Designing a minibinder against a Spo0A homolog

The chemical problem at this site was to cover oily side chains while also satisfying the charges and backbone groups among them. The target, stage 0 sporulation protein A homolog from Eubacteriales (possibly a single domain of it), presented aromatic and aliphatic residues, lysines and glutamates, and a short strand flanked by helices. All structures here were computed, and every change in binding is a prediction rather than a measurement.

Target sequence: MYGLRILLADPDPHSRKNLKGILGRAGHQVFAEAGDGRIAAQLAFNRQPDMVILDVNLPVRDGLEVARVLEEHRVAPVLLLIGGDYWEVLERAKEAGVYGCLVKPVSEATIIPEVEIAWTNFQRIRRLEEENRELRETLETRKLVEKAKGILMEKRGITEGEAYQFMRKLSMDRCTSLGRIAKAVLRGEVM

Starting binder, 65 residues: MRKRIVEGENTITVYLENDSGRRLRFVFKIDDSTLKALAKRGVKLSPEEAQAFISVYFELWFLSR

Co-folded model of the target and the binder:
Amino acid sequence: MYGLRILLADPDPHSRKNLKGILGRAGHQVFAEAGDGRIAAQLAFNRQPDMVILDVNLPVRDGLEVARVLEEHRVAPVLLLIGGDYWEVLERAKEAGVYGCLVKPVSEATIIPEVEIAWTNFQRIRRLEEENRELRETLETRKLVEKAKGILMEKRGITEGEAYQFMRKLSMDRCTSLGRIAKAVLRGEVM
Amino acid sequence: MRKRIVEGENTITVYLENDSGRRLRFVFKIDDSTLKALAKRGVKLSPEEAQAFISVYFELWFLSR
């Protein structure tokens, strides 16, 4: 596990000091701290941490609201610190998109594995989302090219193969993708 | 804390054993009904037991995505 840049938001300075010590001994850096939810959110957006650890009961802005906002904007994976009210919090934590919860009192034996699991899951999900985006773009390009071929076949009275070769040649001549040529055809920008 | 996971057709059964020998068995349905049932019953867990349960809960949720 590589050292992570962690934002730690906890209203209790003693708790923050203890967690900072534990995380530091494991090779992670608590580079920023917050005592309330408004400051925590500001720091997360402005400093782009690798991970945010939030107490669920943050003043000014509660930890679940902060977590939901950070997840919505894909800022960083969030771990929630929770107390004895975990039955009441877990469903809301899941819905907020957190990557896990740490039950107080926390220890090195519990927090370090949870940090590693959360980071691994975050990296996996990011990879899957990127792959999904790339596949969707490929499929969309294929669909656009098929439609553009159909238009060229109809307007120019050429075969499917000839329409494809026309588009390929234009793509090469203009130093642009086949998908962009297809879009130009669909917009009527290619005779 | 020791855990064992057994998959059924529409359920996942999680066995936990803490260092003092206490054994817990949770049966998760593919929906989220188990969590609501446990919360309603007010099941009390030690911090270690709660952490193990919560870790499994999120693990199962990520796998189901």
């Amino acid at each position: 596990m590589y050292g992570l840049r962690i934002l730690l938001a906890d209203p209790d300075p003693h708790s923050r000091k203890n967690l900072k010590g534990i995380l530091g001994r494991a090779g992670h850096q608590v580079f920023a701290e917050a005592g309330d939810g408004r400051i925590a959110a500001q720091l997360a957006f402005n400093r782009q941490p690798d991970m945010v650890i939030l107490d669920v009961n943050l003043p000014v802005r509660d930890g679940l609201e902060v977590a939901r906002v950070l997840e919505e904007h894909r800022v960083a994976p969030v771990l929630l610190l929770i107390g004895g009210d975990y039955w009441e919090v877990l469903e809301r934590a899941k819905e907020a998109g957190v990557y896990g919860c740490l039950v107080k009192p926390v220890s090195e034996a519990t927090i370090i594995p949870e940090v590693e699991i959360a980071w691994t899951n975050f990296q996996r999900i990011r990879r899957l989302e990127e792959e999904n985006r790339e596949l969707r773009e490929t499929l969309e390009t294929r669909k656009l090219v098929e439609k553009a071929k159909g238009i060229l076949m109809e307007k120019r009275g050429i075969t499917e193969g000839e329409a494809y070769q026309f588009m390929r040649k234009l793509s090469m001549d203009r130093c642009t993708s086949l998908g962009r040529i297809a879009k130009a055809v669909l917009r009527g920008e290619v005779m | 804390m020791r855990k064992r996971i057994v998959e059924g057709e529409n359920t996942i059964t999680v066995y936990l054993e803490n260092d003092s020998g206490r054994r817990l068995r949770f049966v998760f349905k593919i929906d989220d009904s188990t969590l609501k049932a446990l919360a309603k019953r007010g099941v009390k867990l030690s911090p270690e037991e709660a952490q193990a349960f919560i870790s499994v809960y999120f693990e199962l949720w990520f796998l189901s995505r």

Each trial applied substitutions to the parent sequence, meaning the best design up to that point. Residues numbered up to 65 below belong to the binder, and higher numbers to the target.

Trial 1 made A50F/F58V in the binder's helix. A50 had rested against target Y86 and V103, and F58 against K94, V98, G100 and C101. According to the prediction, the pair made the binder worse at holding the target. No reliable binding arrangement emerged. Phenylalanine may have crowded the space alanine occupied, or valine may have been too short to replace a ring.

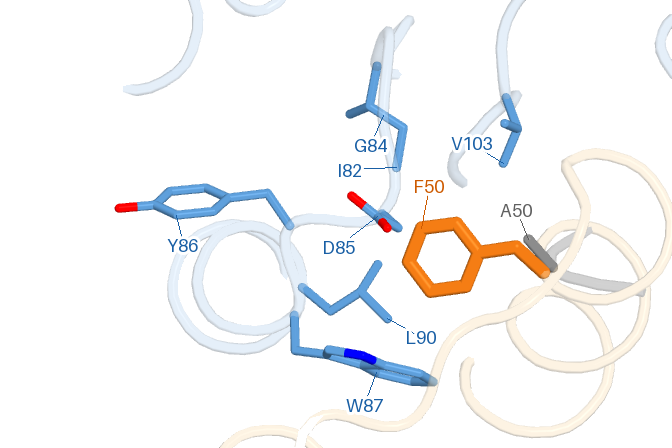
A50F near target Y86, W87, L90 and V103, with the old side chain in gray, the new one in orange and target residues in blue. Each close-up shows one of several predicted models, with close polar atoms joined by dashes; a bond that most other predictions lack is treated as absent in the text.

Trial 2 made A39L/L45F/F53A. Loop residues A39 and L45 had touched target W87, with L45 also lying on Y86 and hydrogen bonding to it through the backbone; helical F53 had covered W87 and L90. The predicted result was a regression from the parent sequence. The complex was too uncertain to read, though all the substitutions resized side chains around W87 and could have spoiled the fit there.

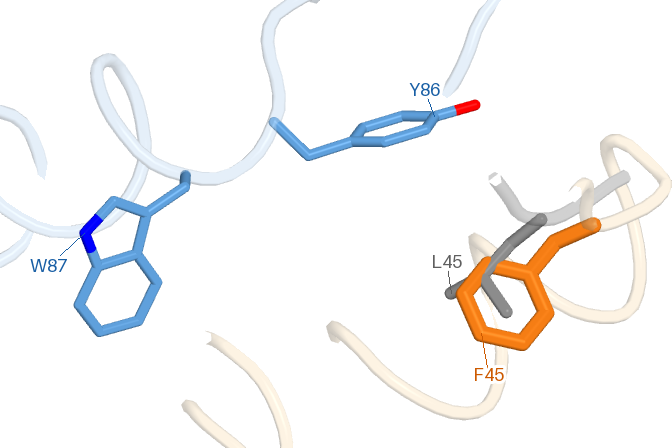
L45F beside target Y86 and W87.

Trial 3 made K36R/L38F. K36, on a binder strand, had grazed target E91, and loop residue L38 had leaned on W87. Judged against the parent sequence, the variant's modelled hold was neither firmer nor looser, and it was not kept. Neither new side chain made lasting contact, while binder Y57 gained target L90 and F62 a backbone hydrogen bond to R124. The L38 contact seemed dispensable, or was offset by these gains.

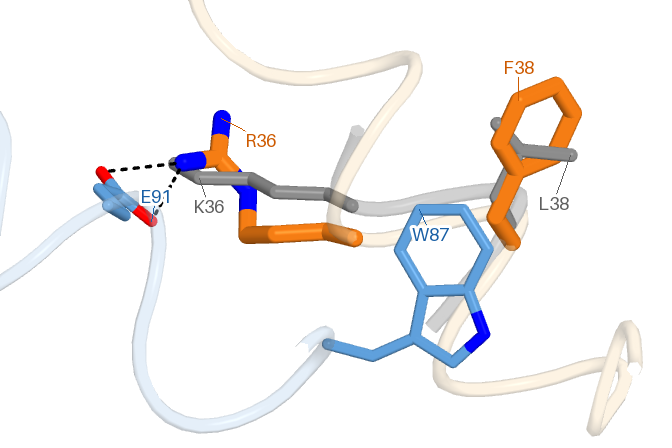
K36R/L38F with target W87 and E91.

Trial 4 made K44Y/L45Y/F62A. In the loop, K44 had brushed target Y86 and L45 had sat against Y86 and W87; helical F62 had covered Y99, N121 and I125. Computationally, this binder bound unfavorably compared with the parent sequence. Its placement was unresolved. Added rings in the loop and lost surface at 62 were both plausible causes.

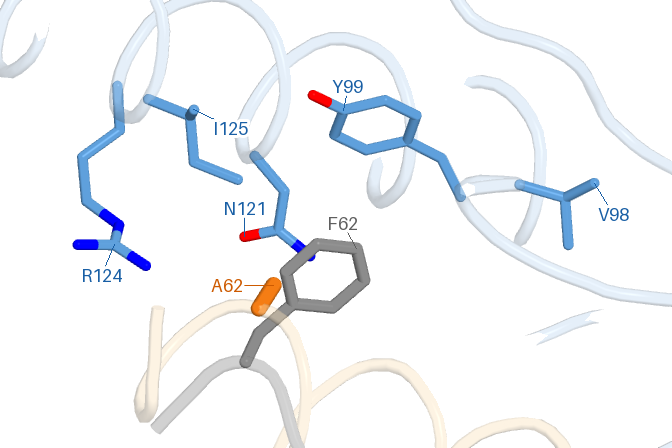
F62A near target Y99, N121, R124 and I125.

Trial 5 made L45W/I54K/F58L. L45 had contacted target Y86 and W87, I54 had nestled among Y86, L90 and C101, and F58 had spanned K94 and the stretch from V98 to C101. The prediction made this binder much worse at holding the target, with no dependable docking. Burying lysine in place of isoleucine would cost it its water without an evident acidic partner, although the other substitutions could also have contributed.

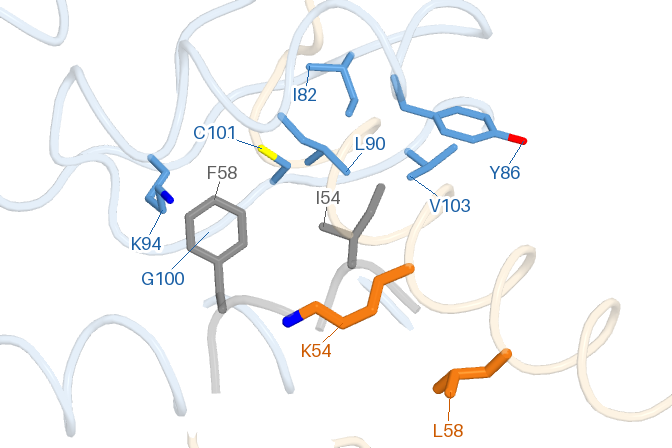
F58L/I54K near target Y86, L90, K94 and C101, with the variant laid onto the earlier design's pose.

Trial 6 made L38F/Q51L/F58K. L38 had touched target W87, helical Q51 had hydrogen bonded to the backbone of C101 and V103, and F58 had lain over G100 and C101. The computed outcome was a large regression from the parent sequence, and the binder found no settled position. Since L38F had been tolerated in trial 3, suspicion fell on the others: leucine cannot make glutamine's hydrogen bonds, and lysine brought charge to a largely nonpolar patch.

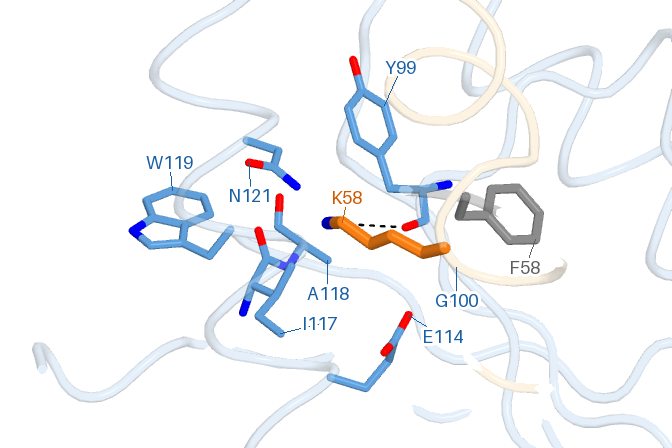
F58K with target Y99, G100, E114 and N121.

Trial 7 made L35I/P47Q. Strand residue L35 had touched target W87 and L90, and P47, early in the helix, had met P105. The variant's predicted hold was about as firm as that of the parent sequence, which was retained. I35 kept only W87, while Q47 hydrogen bonded to the backbone of V103 and P105. Binder Q51 lost its packing against V103, so gains and losses may have cancelled.

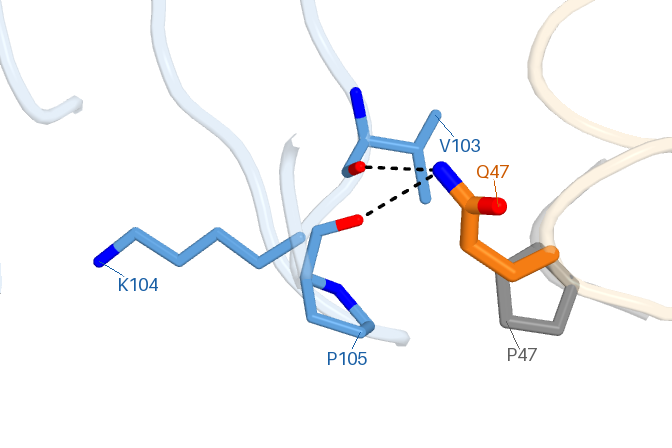
P47Q beside target V103, K104 and P105.

Trial 8 made D32G/F62N. Loop residue D32 had formed a salt bridge with target K94, and F62 had covered Y99, N121 and I125. Computationally, this binder bound favorably compared with the parent sequence and replaced it. G32 made no steady contact. N62 stayed against Y99 and N121, hydrogen bonded to the Y99 backbone and made a backbone hydrogen bond with R124, while binder F58 extended to A93 and Y99. A small amide probably suited this partly polar edge, though the glycine's share was unknown.

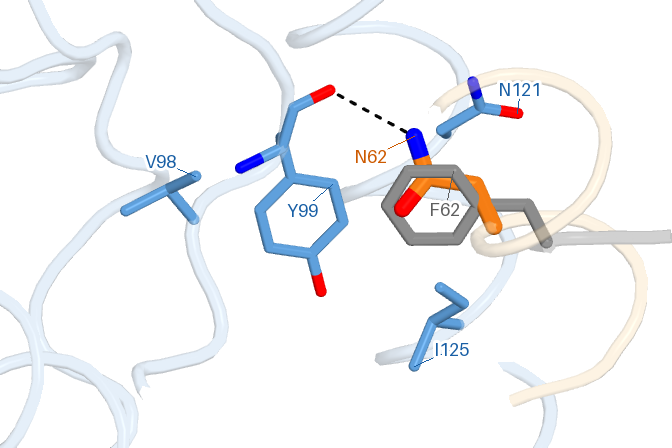
F62N among target V98, Y99, N121 and I125.

Trial 9 made I54E/Y57L/F58M along the helix. I54 had contacted target Y86, L90 and C101; Y57 had touched L90 and K94 and hydrogen bonded to E91; F58 had reached from L90 to C101. According to the prediction, these made the binder far worse at holding the target. No trustworthy complex formed. A buried carboxylate and the loss of neighboring rings likely disrupted the nonpolar center.

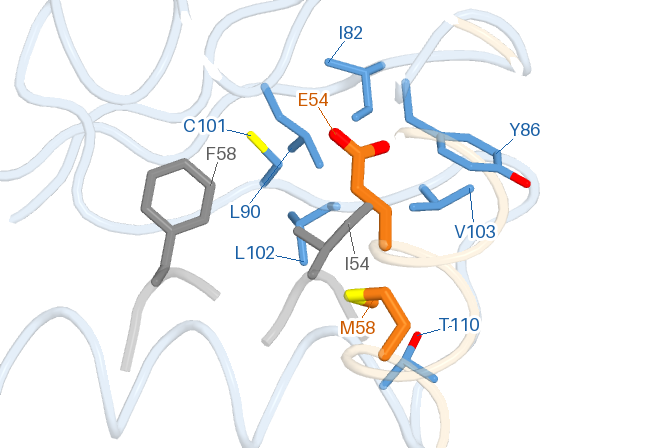
F58M/I54E near target Y86, L90, C101 and V103, with the variant laid onto the earlier design's pose.

Trial 10 made G42R/V43P/Y57F. In the loop, G42 had lacked steady contact and V43 had met target W87 through packing and a backbone hydrogen bond; Y57 had touched L90, E91 and K94. The predicted result was an improvement, and the variant became the parent sequence. R42 lay against W87, P43 only skimmed Y86 and W87, and F57 kept L90 and K94 without the hydrogen bond to E91. Binder F26 also reached W87 as L35 and L38 left it, and R65 bonded to the V98 backbone. Arginine can stack on tryptophan, which may have helped, but the rearrangement was too broad to credit one substitution.

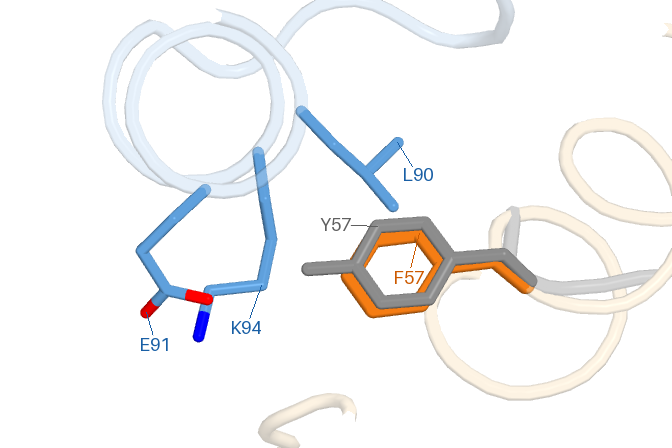
Y57F beside target L90, E91 and K94.

Trial 11 made T34D/A37L/W61F. On the strand, T34 had grazed target K94 and A37 had no stable partner; helical W61 had rested on K94. Judged against the parent sequence, the modelled hold was firmer, and all three were carried forward. D34 formed a salt bridge with K94, F61 stayed against that lysine, and L37 and P43 met W87 as F26 and A39 withdrew. Pairing the lysine's charge while covering its hydrocarbon stem was a plausible benefit, as was leucine's longer reach.

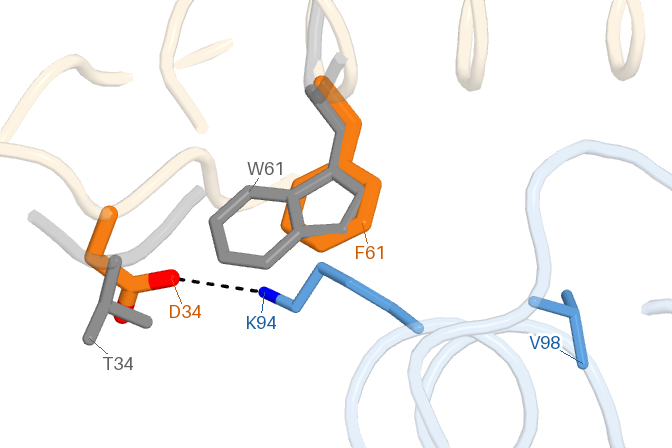
W61F/T34D with target K94 and V98.

Trial 12 made L37V/F53I. L37 had touched target W87, and F53 both W87 and L90. Computationally, this binder bound comparably to the parent sequence and was set aside. V37 retained W87, whereas I53 made no persistent contact. Binder F26 returned to W87, perhaps compensating, so the ring at 53 appeared replaceable in this setting.

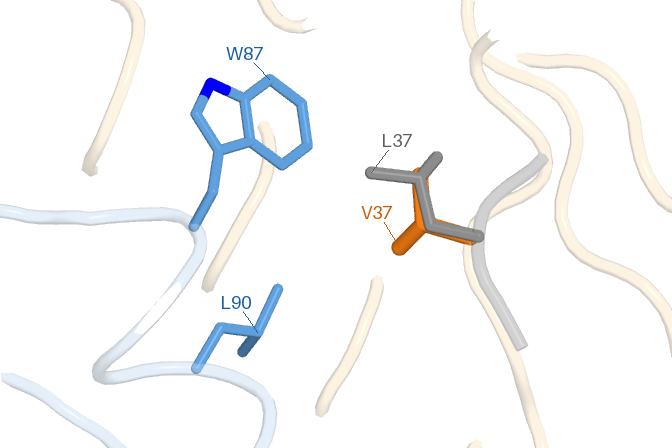
L37V near target W87 and L90.

Trial 13 made L35F/P47A/F58H. L35 had made a backbone hydrogen bond with target K94, P47 had met P105, and F58 had covered L90, A93, K94 and V98 through C101. The prediction made this binder much worse at holding the target. F35 kept its bond and added packing on K94, but A47 scarcely reached P105, and H58 retained only V98, G100 and C101. The smaller, more polar ring had lost the target's helix, a likely though unisolated cause.

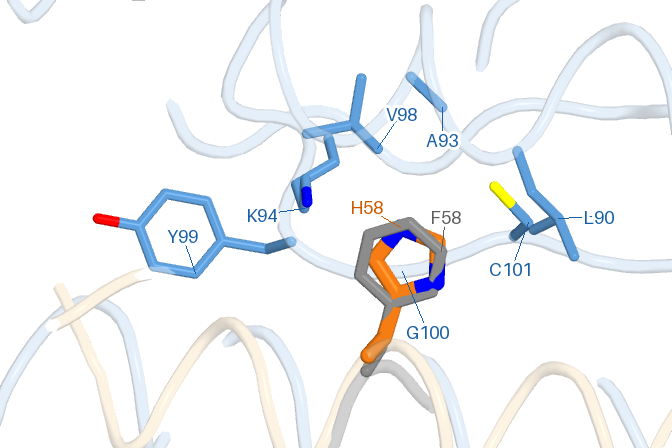
F58H among target L90, A93, K94, V98, G100 and C101.

Trial 14 made Q51N/F61N/L63S in the helix. Q51 had bonded to the backbone of target C101 and V103 and touched T110, F61 had rested on K94, and L63 had brushed R124. The computed outcome was a regression from the parent sequence. N51 still bonded to V103 but lost C101 and T110, and binder P47 left P105; N61 and S63 kept their predecessors' partners. Asparagine, one carbon shorter than glutamine, probably could not span the same backbone groups.

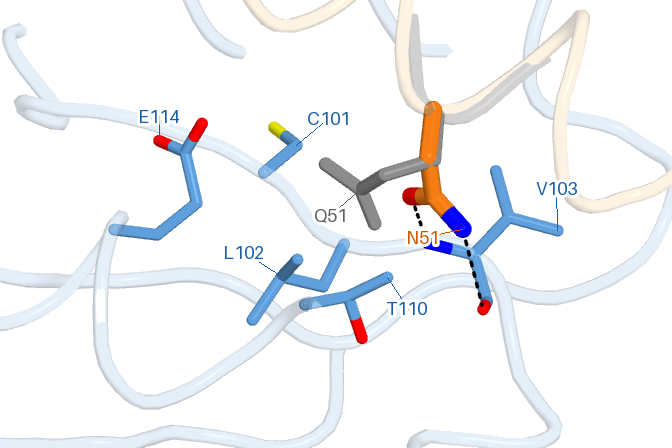
Q51N near target C101, V103 and T110.

Trial 15 made A39G/L63K. Loop residue A39 had no regular contact by this stage, and L63 had only brushed target R124. The variant's predicted hold was firmer than that of the parent sequence, and both substitutions were adopted. Neither position gained a partner. Elsewhere, binder F26 met W87 and L45 bonded to Y86 through the backbone, while R42 lost a salt bridge to E88 and I54 left L90. The contacts did not clearly explain the gain.

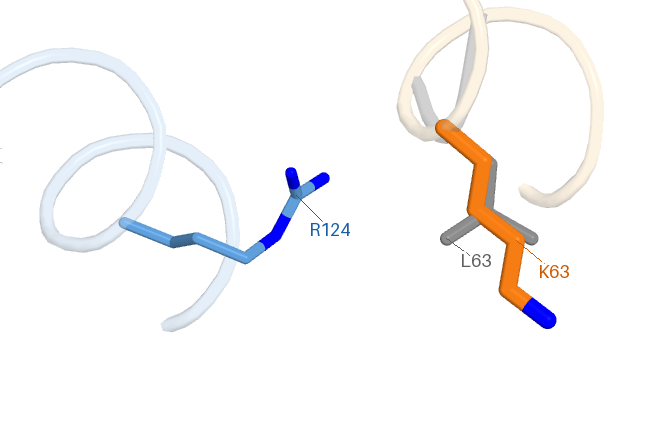
L63K beside target R124.

Trial 16 made I30K/K36R, at strand positions that had both lacked steady target contact. Computationally, this binder bound comparably to the parent sequence, which stayed in place. K30 remained unengaged, R36 just reached target K94, and binder F58 lost A93. These positions were probably too peripheral to matter much.

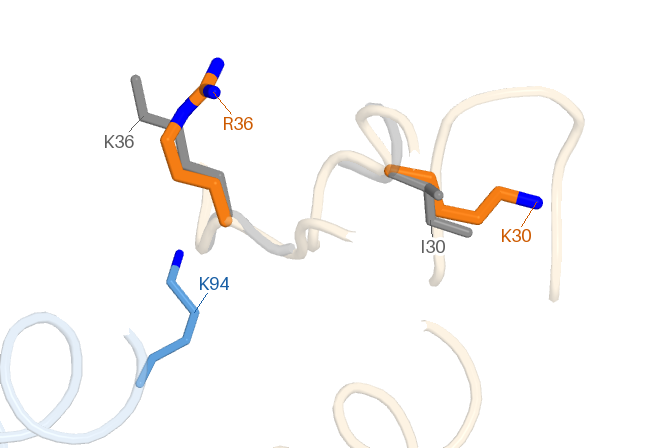
K36R/I30K with target K94.

Trial 17 made A50T/F53V/R65F. A50 had touched target Y86 and V103, and F53 had touched W87 and L90. Terminal R65 had formed a salt bridge with E71, bonded to the backbone of G97 and V98, and lain against Y99 and I125. According to the prediction, these made the binder far worse at holding the target. T50 kept its partners and V53 kept W87, but F65 lost every steady contact, and binder P43 and L45 lost their backbone bonds. Removing arginine's charge and hydrogen bond donors was a likely cause, along with the disturbed loop.

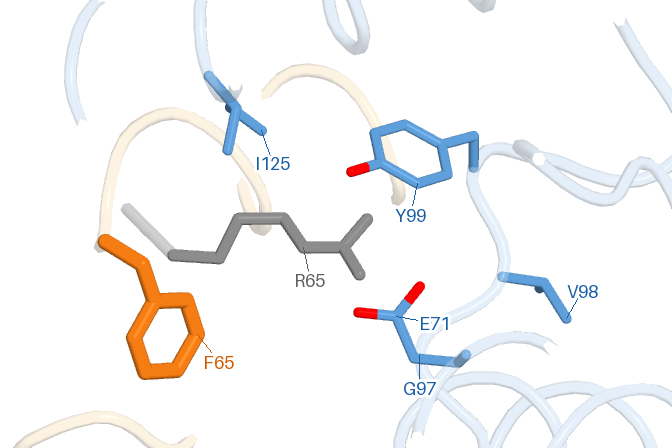
R65F near target E71, G97, V98, Y99 and I125.

Trial 18 made I54K/F58V/R65H. I54 had contacted target Y86 and C101, F58 had covered L90, A93 and V98 through C101, and R65 had engaged E71, G97 and V98. The predicted result was a large regression from the parent sequence, with no credible placement. Charge entering the center, a lost ring and a shorter, mostly neutral terminal side chain could each have hurt.

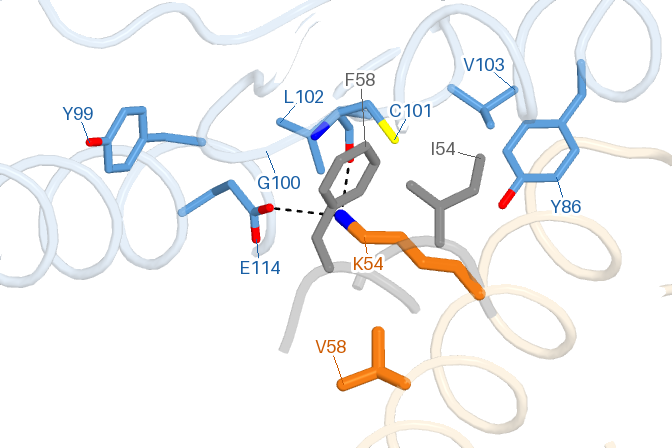
I54K/F58V near target Y86, Y99, G100, C101 and V103.

The best design was the trial 15 variant, carrying D32G/T34D/A37L/A39G/G42R/V43P/Y57F/W61F/F62N/L63K. It was predicted to bind far better than the starting design, with a confidently modelled interface.

Final sequence: MRKRIVEGENTITVYLENDSGRRLRFVFKIDGSDLKLLGKRRPKLSPEEAQAFISVFFELFNKSR

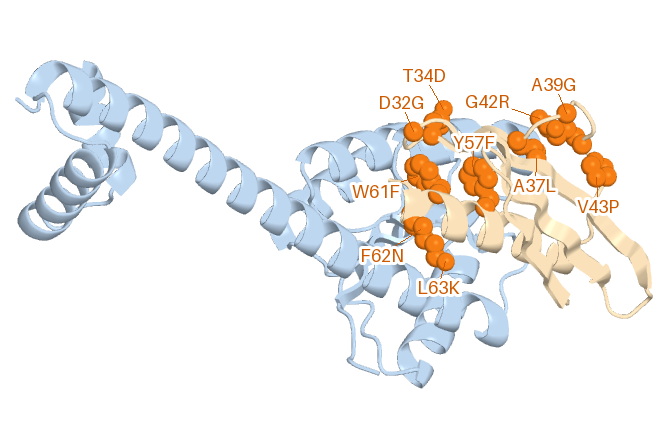
The whole final complex, with the target in pale blue, the binder in pale orange and side chains that differ from the start as orange spheres.

Because substitutions always came in groups, the lessons for single positions remain inferences. The predictions favored a nonpolar center, with binder I54 against target Y86 and C101 and F58 over L90, A93 and V98 through C101. Every variant that replaced F58 fared worse, including all those that also put a charge at 54. Around this center they favored polar groups with enough reach: Q51 to the backbone of target C101 and V103, N62 to the Y99 backbone, and R65 to E71 and the backbone of G97 and V98. Binder S55 also bonded to target E114, but was never varied.

The favored designs flanked target K94 with an acid at binder 34 and phenylalanines at 57 and 61, and covered W87 with L37, R42, P43, L45 and F53, where 37 and 53 tolerated smaller branched residues in one trial. The predictions argued for keeping A50 small and for avoiding aromatic residues at 45, charge at 54, a shorter or nonpolar residue at 51, and the loss of either F58 or R65.